The starting design is an antibody Fv, a heavy and a light variable domain, set against a YlbF family regulator from a Deltaproteobacteria bacterium. The target sequence may be just one domain of that protein.

Target: MTSQDILEKVAKSMVAAGIYKDAQTAIQALAVEQIERKIAAYRKQVQKFERKYNHTLEEHSRLLEGKASMEDEEEWMEWKGAVVMLEAWQRALQELLNGAS

Starting design: VH: DVQLQESGPSLVKPSQTLSLTCSVTGDSITSGLWSWIRKFPGNRLEYMGYVDDSGNTFYNPSLKSRISITRDTSKNQYYLDLNSVTTEDTATYYCANLRKDYWGQGTLVTVSA VL: DIVLTQSPATLSVTPGNSVSLSCRASQSVVAFLHWYQQKSHESPRLLIKATDERASGIPSRFSGSGSGTDFTLSINSVETEDFGMYFCQQGYNELRTFGGGTKLEIK

This is the structural model for those sequences.
């Protein structure tokens, strides 16, 4: 049984239970929920750093230029990773919603 | 200005140890990760390992039984030793600090009988 | 090991045109994908750090994008000085690895 078979079975059960009107709507809702969970997690991580330093990653990068310690660089990479992944998941959500229209 | 300069033999015989020195000026090797990287004929790059600011090392598992990276902070130098070389070890060897984008000029080492 | 696959192996372009170089990782490297240029008889030079951060002194015609396993280096309006080898490199895990390279040559 493939991952697509499992997803379709779940979607059909939700339709049969009256939660969604059809399988396509159910599948989109499940995907949106998972993407939104990823967005929320990365946004929280970005906000953690923005609160810690009271500026954006872009501003932080300028302040560290030429002067970053190893610890500064490791933290910068964690923050950068969160920013990149947040944008990637936001883009995935937008593409999913546009493809469904 | 920061400069990295590789030095050592350009020809090594099979089964011997390849030993290279990286001399660093303009920055201290007690800060950051100091690496050895080699480029084989055919443009394939291989990361060999590093020594860090505390003297701890990391080695590419494919080289782990043969490689040693050490440093002398008083001379601001770090070193590569690669044991039991074969012709497959013929490459241009670079010392580098990837995070700061420091690279030596590279030194070609040929392993030949 | 995280394997980085670069494509195409060779890219022929007329100066003034734009190109895109691909790097795909065997597993997610999050954002920790870097791009290097190496011209004949020179050491590698960092172009793009961490997906999309241009290194100091790199012209704005170079840009990077991507995330996870799929990354692109874009060069808008290629200049004659841009011909040479381009390598991607991941710094996600302790064992850094490089892609096989893309040769950018004049058409």
């Amino acid at each position: 049984m493939t991952s697509q078979d499992i997803l379709e079975k779940v979607a059909k059960s939700m339709v049969a239970a009256g939660i969604y009107k059809d399988a396509q709507t159910a599948i989109q809702a499940l995907a949106v929920e998972q993407i939104e969970r990823k967005i929320a997690a990365y946004r929280k991580q970005v906000q953690k750093f923005e609160r810690k330093y009271n500026h954006t990653l872009e501003e932080h990068s300028r302040l560290l230029e030429g002067k970053a310690s190893m610890e500064d660089e490791e933290e910068w990479m964690e923050w950068k990773g969160a920013v990149v992944m947040l944008e990637a998941w936001q883009r995935a959500l937008q593409e999913l919603l546009n493809g469904a229209s | 200005d920061v400069q990295l300069q590789e030095s050592g033999p350009s020809l090594v015989k099979p089964s011997q140890t390849l030993s290279l020195t990286c001399s660093v000026t303009g920055d201290s090797i007690t800060s950051g990760l100091w690496s050895w990287i080699r480029k084989f004929p055919g443009n394939r790059l291989e990361y060999m390992g590093y020594v860090d600011d505390s003297g701890n090392t990391f080695y590419n598992p494919s080289l782990k039984s043969r490689i040693s990276i050490t440093r002398d902070t008083s001379k601001n130098q770090y070193y590569l030793d690669l044991n039991s070389v074969t012709t497959e070890d013929t490459a241009t060897y670079y010392c580098a600090n990837l995070r700061k984008d420091y690279w030596g000029q590279g030194t070609l080492v040929t392993v030949s009988a | 090991d995280i394997v980085l696959t670069q494509s195409p192996a060779t890219l022929s372009v007329t100066p003034g045109n734009s190109v895109s170089l691909s790097c795909r990782a065997s597993q997610s490297v999050v954002a920790f994908l870097h791009w290097y240029q190496q011209k004949s008889h020179e050491s590698p030079r960092l172009l793009i750090k961490a997906t999309d951060e241009r290194a100091s002194g790199i012209p704005s015609r170079f840009s990077g994008s991507g995330s996870g396993t799929d990354f692109t280096l874009s060069i808008n309006s290629v200049e004659t000085e841009d011909f040479g080898m381009y390598f991607c490199q991941q710094g996600y895990n302790e064992l850094r690895t490089f892609g096989g390279g893309t040769k950018l040559e004049i058409k």

All structures and outcomes here are computed, so each verdict on binding rests on a predicted complex and not on a measurement. Binder residues carry H: or L: for their chain and are numbered sequentially along it, not by an antibody scheme. Residues without a prefix belong to the target.

The Fv sits on a helical stretch of the target, mostly through its light chain. In CDR-L1, L:Val30 lies against Gly81 and Met85, L:Ala31 against Val84, and L:Phe32 against Met77. In CDR-L2, L:Ala50 nestles among Trp76, Met77 and Lys80, while L:Asp52 and L:Glu53 both form salt bridges with Lys80. L:Glu53 and the framework residue L:Lys49 also touch Trp76. The heavy chain contributes H:Leu33, in CDR-H1, which rests on Met70. Each trial mutates the parent, meaning the best design so far, and is compared with it.

Trial 1 changes L:alanine 31 to asparagine, which is predicted to weaken binding. The alanine's methyl group meets Val84 in the parent, whereas the mutant yields no reliable pose. A larger, polar amide probably fits poorly against that hydrophobic neighbor.

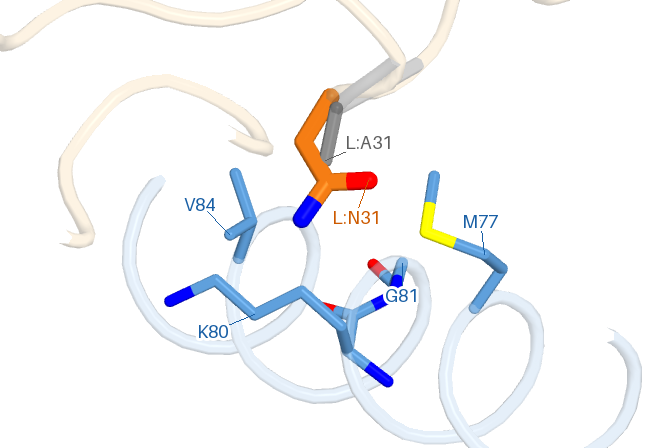
L:alanine 31 to asparagine, overlaid on the parent's pose near Met77, Lys80, Gly81 and Val84, with the old side chain gray, the new one orange and target residues blue. Here and below, any dashes link polar atoms that lie close in one sampled model; the text counts only contacts that most of the models share.

In trial 2, after changing L:alanine 31 to glutamate, computed affinity is reduced. Again the complex cannot be placed with confidence. Lys80 is nearby as a possible partner, but a long, charged side chain seems a poor substitute for a methyl group beside Val84.

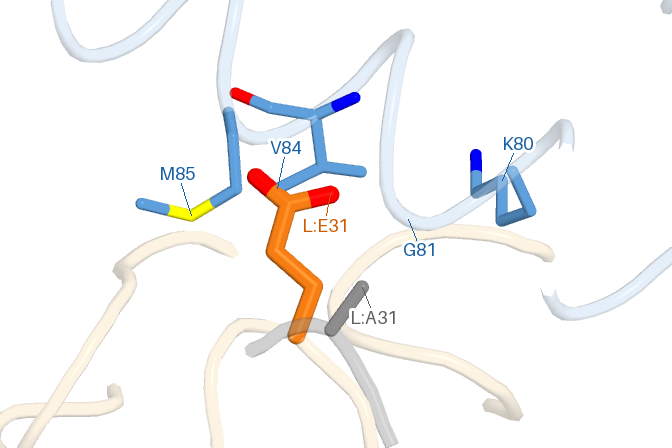
L:alanine 31 to glutamate, overlaid on the parent's pose beside Lys80, Gly81, Val84 and Met85.

With L:valine 30 to isoleucine in trial 3, the modelled binder grips the target about the same. Both branched, hydrophobic side chains touch Gly81 and Met85. The extra carbon finds no new partner, and the parent keeps valine.

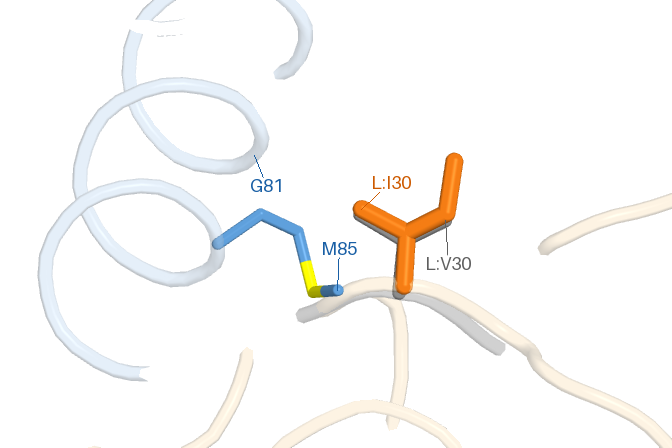
L:valine 30 to isoleucine, with Gly81 and Met85.

Once trial 4 changes L:valine 30 to phenylalanine, the predicted interaction is undermined. No trustworthy pose emerges. Since isoleucine is tolerated, the likely difficulty is the size and rigidity of the ring against Gly81 and Met85.

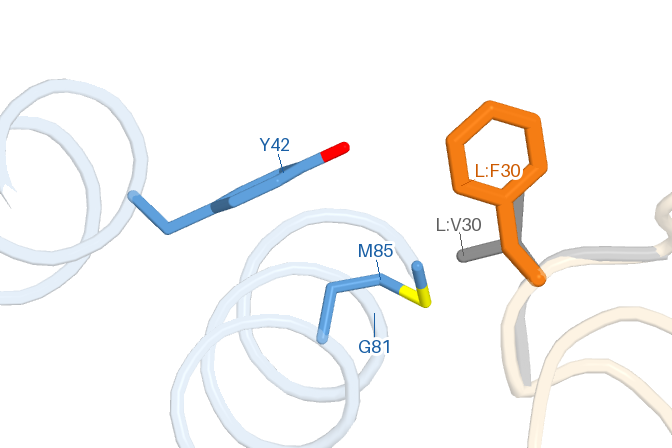
L:valine 30 to phenylalanine, overlaid on the parent's pose near Tyr42, Gly81 and Met85.

In trial 5, L:phenylalanine 32 to arginine is expected to make the binder stick more tightly. Phenylalanine offers only its contact with Met77. Arginine keeps that contact and adds a salt bridge to Glu74. Its hydrocarbon stem can lie along a methionine while its charged tip reaches a carboxylate, which plausibly explains the gain. This mutant becomes the parent.

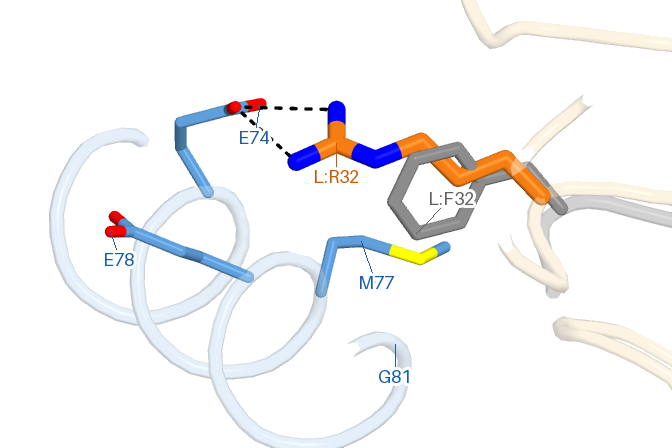
L:phenylalanine 32 to arginine, among Glu74, Met77, Glu78 and Gly81.

Trial 6 mutates L:arginine 32 to tyrosine, and predicted binding is roughly preserved. The Glu74 salt bridge goes, but tyrosine touches both Met77 and Gly81 and hydrogen bonds to the Met77 backbone. Taken together, the three residues suggest that this position rewards packing combined with a polar interaction, which phenylalanine's ring does not supply. Arginine stays in the parent.

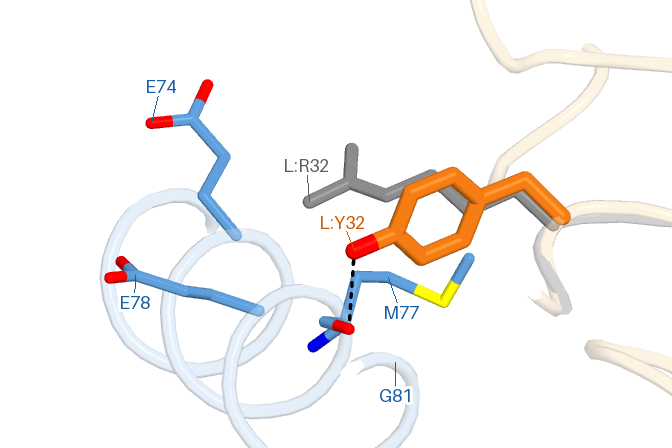
L:arginine 32 to tyrosine, among Glu74, Met77, Glu78 and Gly81.

In trial 7, L:alanine 50 to aspartate is predicted to weaken binding severely. The alanine is tucked against Trp76, Met77 and Lys80, and with aspartate there is no dependable pose. Burying a carboxylate against tryptophan and methionine probably costs more than the nearby lysine can repay.

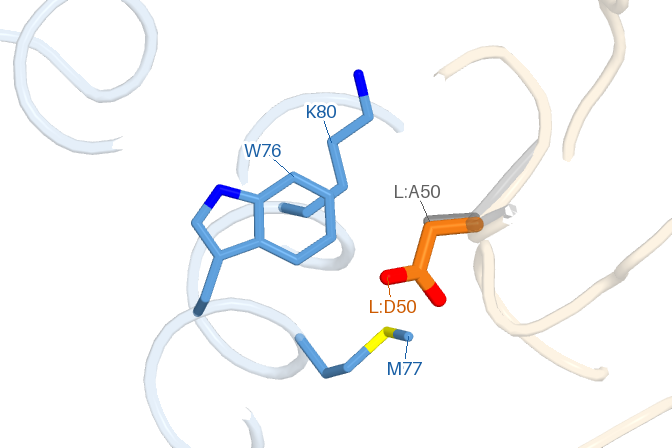
L:alanine 50 to aspartate, overlaid on the parent's pose against Trp76, Met77 and Lys80.

Trial 8 turns to CDR-H3 with H:arginine 99 to threonine, after which computed affinity is greatly reduced. The arginine only grazes Met70, Glu73 and Glu74, yet without it the pose becomes uncertain. Such light contact does not explain so large a loss, although a long, positive side chain may matter near two glutamates.

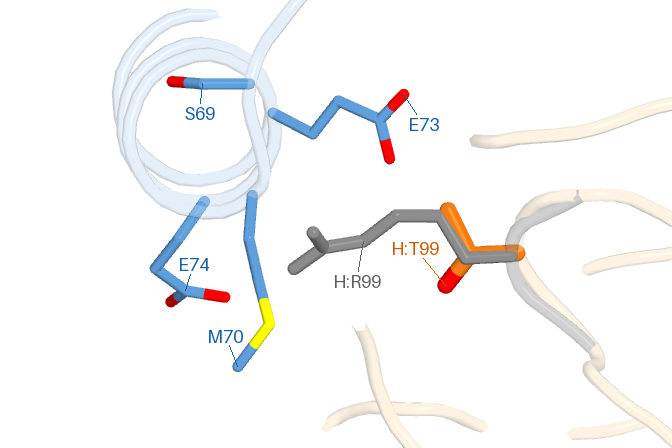
H:arginine 99 to threonine, overlaid on the parent's pose near Ser69, Met70, Glu73 and Glu74.

With L:aspartate 52 to glutamate in trial 9, the modelled binder grips the target far worse. The aspartate pairs with Lys80, while the glutamate version has no well-defined pose. The charge is the same, so the added methylene is the suspect. It may misplace the carboxylate or disturb the loop around it.

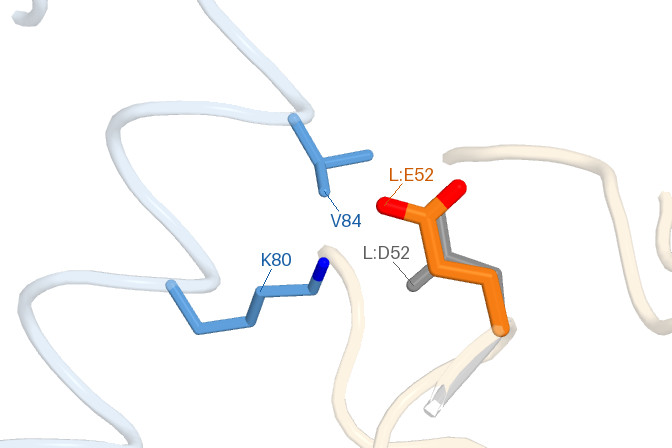
L:aspartate 52 to glutamate, overlaid on the parent's pose beside Lys80 and Val84.

Once trial 10 changes L:valine 30 to glutamine, the predicted interaction is about as strong as the parent's. The binder sits differently, however. Valine, which in this parent touches only Gly81, gives way to a glutamine resting on Glu65. The tie therefore does not show that glutamine suits the original site, and the mutation is not kept.

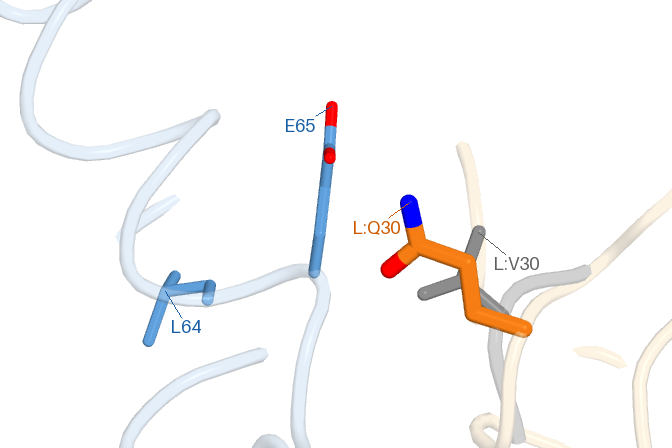
L:valine 30 to glutamine, with the parent overlaid on the new pose near Leu64 and Glu65.

In trial 11, H:arginine 99 to tyrosine is expected to make the binder stick much less tightly. Arginine's faint contacts with Met70, Glu73 and Glu74 give way to a complex that cannot be reliably placed. A large polar residue does not rescue this position any more than a small one, so bulk alone seems insufficient.

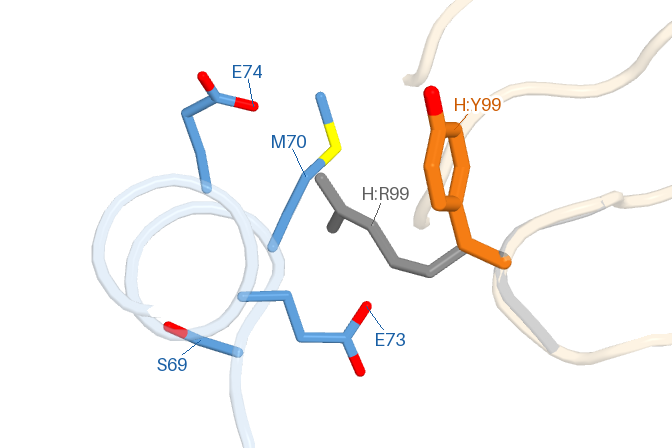
H:arginine 99 to tyrosine, overlaid on the parent's pose near Ser69, Met70, Glu73 and Glu74.

Trial 12 mutates L:alanine 31 to glycine, and computed binding is approximately preserved. The Val84 contact disappears, glycine finds no consistent partner, and the binder adopts another pose. As with the glutamine, a similar outcome in a different arrangement says little about the original contact. The parent retains alanine.

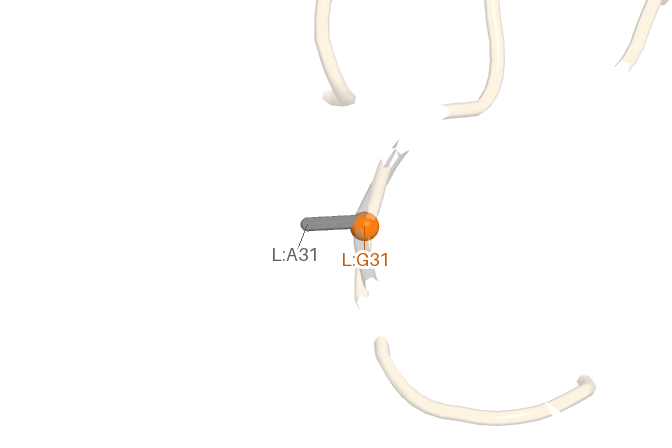
L:alanine 31 to glycine, with the parent overlaid on the new pose and no target residue near enough to draw.

In trial 13, H:leucine 33 to isoleucine is predicted to leave binding essentially unchanged. Each isomer leans on Met70. A flexible methionine can presumably adapt to either branching pattern, and leucine stays.

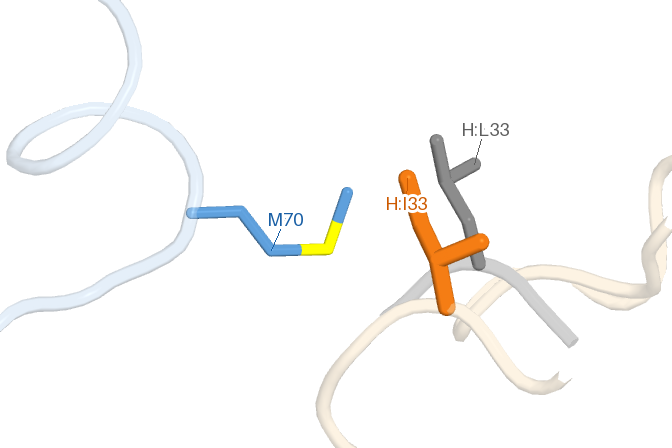
H:leucine 33 to isoleucine, beside Met70.

Trial 14 revisits L:valine 30 to isoleucine, now alongside L:Arg32, and predicted affinity is improved. In this parent valine reaches only Gly81, whereas isoleucine reaches Met85 as well. In trial 3, valine already touched both, which may be why the extra carbon pays only now. The value of a mutation depends on its background. The isoleucine mutant becomes the parent.

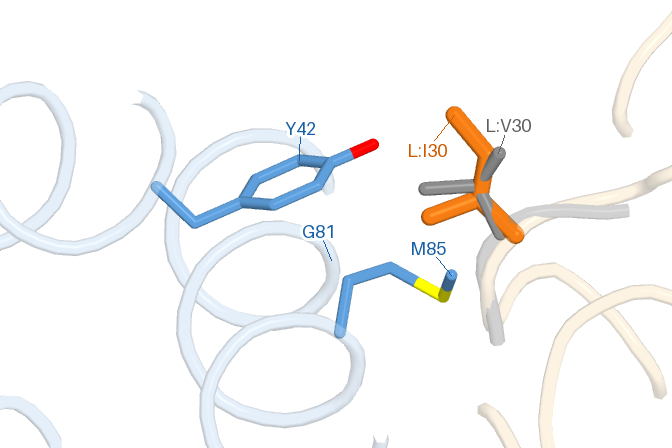
L:valine 30 to isoleucine, with Tyr42, Gly81 and Met85.

With H:arginine 99 to lysine in trial 15, the modelled binder grips the target far worse. In the current parent, the arginine lies against Glu73 and forms a salt bridge with it. Lysine instead pairs with Glu74 and touches Met70 and Glu71, in an altered pose. Positive charge alone is evidently not enough. The failure of threonine, tyrosine and lysine points to the reach and broad hydrogen-bonding head of arginine.

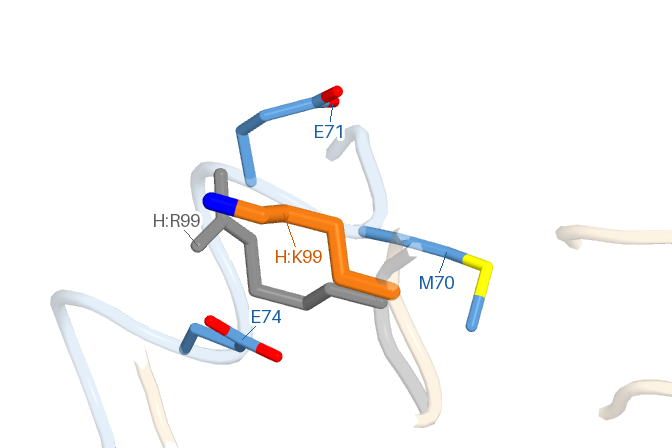
H:arginine 99 to lysine, with the parent overlaid on the new pose near Met70, Glu71 and Glu74.

Once trial 16 changes H:glycine 32 to aspartate in CDR-H1, the predicted interaction is strengthened. Glycine hardly reaches Met70, while aspartate packs against it. Elsewhere, L:Lys49 gains a salt bridge to Glu73. The aspartate makes no salt bridge to the target itself, so the benefit may come from filling space and subtly reseating the Fv. This mutant is the new parent.

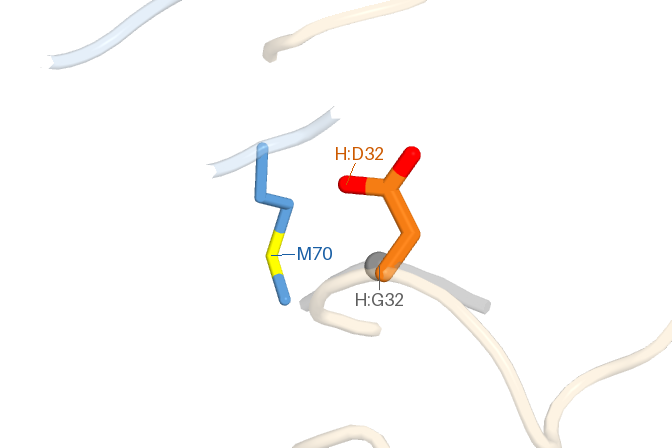
H:glycine 32 to aspartate, beside Met70.

In trial 17, L:alanine 31 to glycine, tried on this newer parent, is expected to make the binder stick much less tightly. The methyl group against Val84 is removed, and this time no convincing pose appears. Neither glycine trial retains the parent's arrangement, which suggests that the alanine helps hold it, through packing or by limiting the loop's flexibility. Alanine remains.

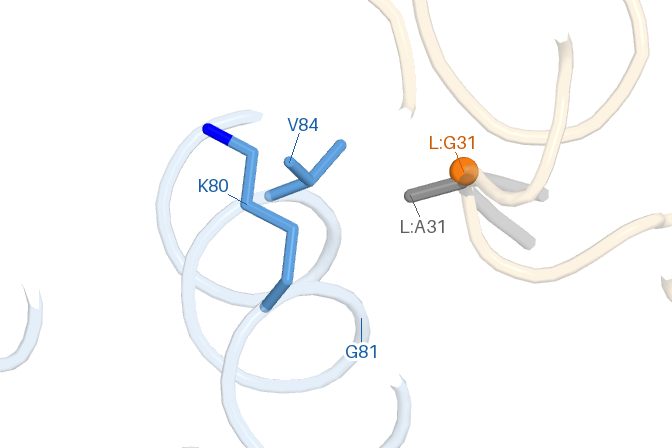
L:alanine 31 to glycine, overlaid on the parent's pose near Lys80, Gly81 and Val84.

The best design is thus the one from trial 16, carrying L:phenylalanine 32 to arginine, L:valine 30 to isoleucine and H:glycine 32 to aspartate. It is predicted to bind far better than the start, and its interface is modelled with confidence.

Final design: VH: DVQLQESGPSLVKPSQTLSLTCSVTGDSITSDLWSWIRKFPGNRLEYMGYVDDSGNTFYNPSLKSRISITRDTSKNQYYLDLNSVTTEDTATYYCANLRKDYWGQGTLVTVSA VL: DIVLTQSPATLSVTPGNSVSLSCRASQSVIARLHWYQQKSHESPRLLIKATDERASGIPSRFSGSGSGTDFTLSINSVETEDFGMYFCQQGYNELRTFGGGTKLEIK

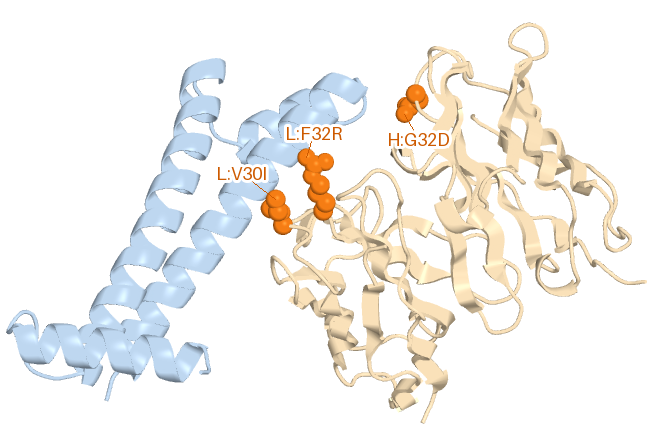
The whole final complex, with the target pale blue, the binder pale orange and the side chains that differ from the start as orange spheres.

The predictions favor a binder that fits closely along the target's hydrophobic helical face and pairs with the charges beside it. On that face, they favor isoleucine at L:30 to span Gly81 and Met85, alanine at L:31 against Val84, and alanine at L:50 against Trp76 and Met77. Met70 is covered by H:Asp32, H:Leu33, H:Asp53 and H:Arg99. A side chain at H:32 does better than glycine, though only aspartate is tried, and H:33 accepts either leucine or isoleucine.

The target's glutamates are met by positive residues. H:Arg99 pairs with Glu73 and hydrogen bonds to the backbone of Ala68, and L:Lys49 also pairs with Glu73 while touching Met77. L:Arg32 joins Glu74 while lying on Met77, with tyrosine a comparable alternative. Lys80 is met by the two carboxylates of L:Asp52 and L:Glu53.

The predictions disfavor phenylalanine at L:30, larger polar or acidic residues at L:31, aspartate at L:50, and glycine at L:31 in the final background. They also warn against seemingly conservative swaps at two charged positions, glutamate for L:Asp52 and lysine for H:Arg99, where the shape of the side chain appears to matter as well as its charge.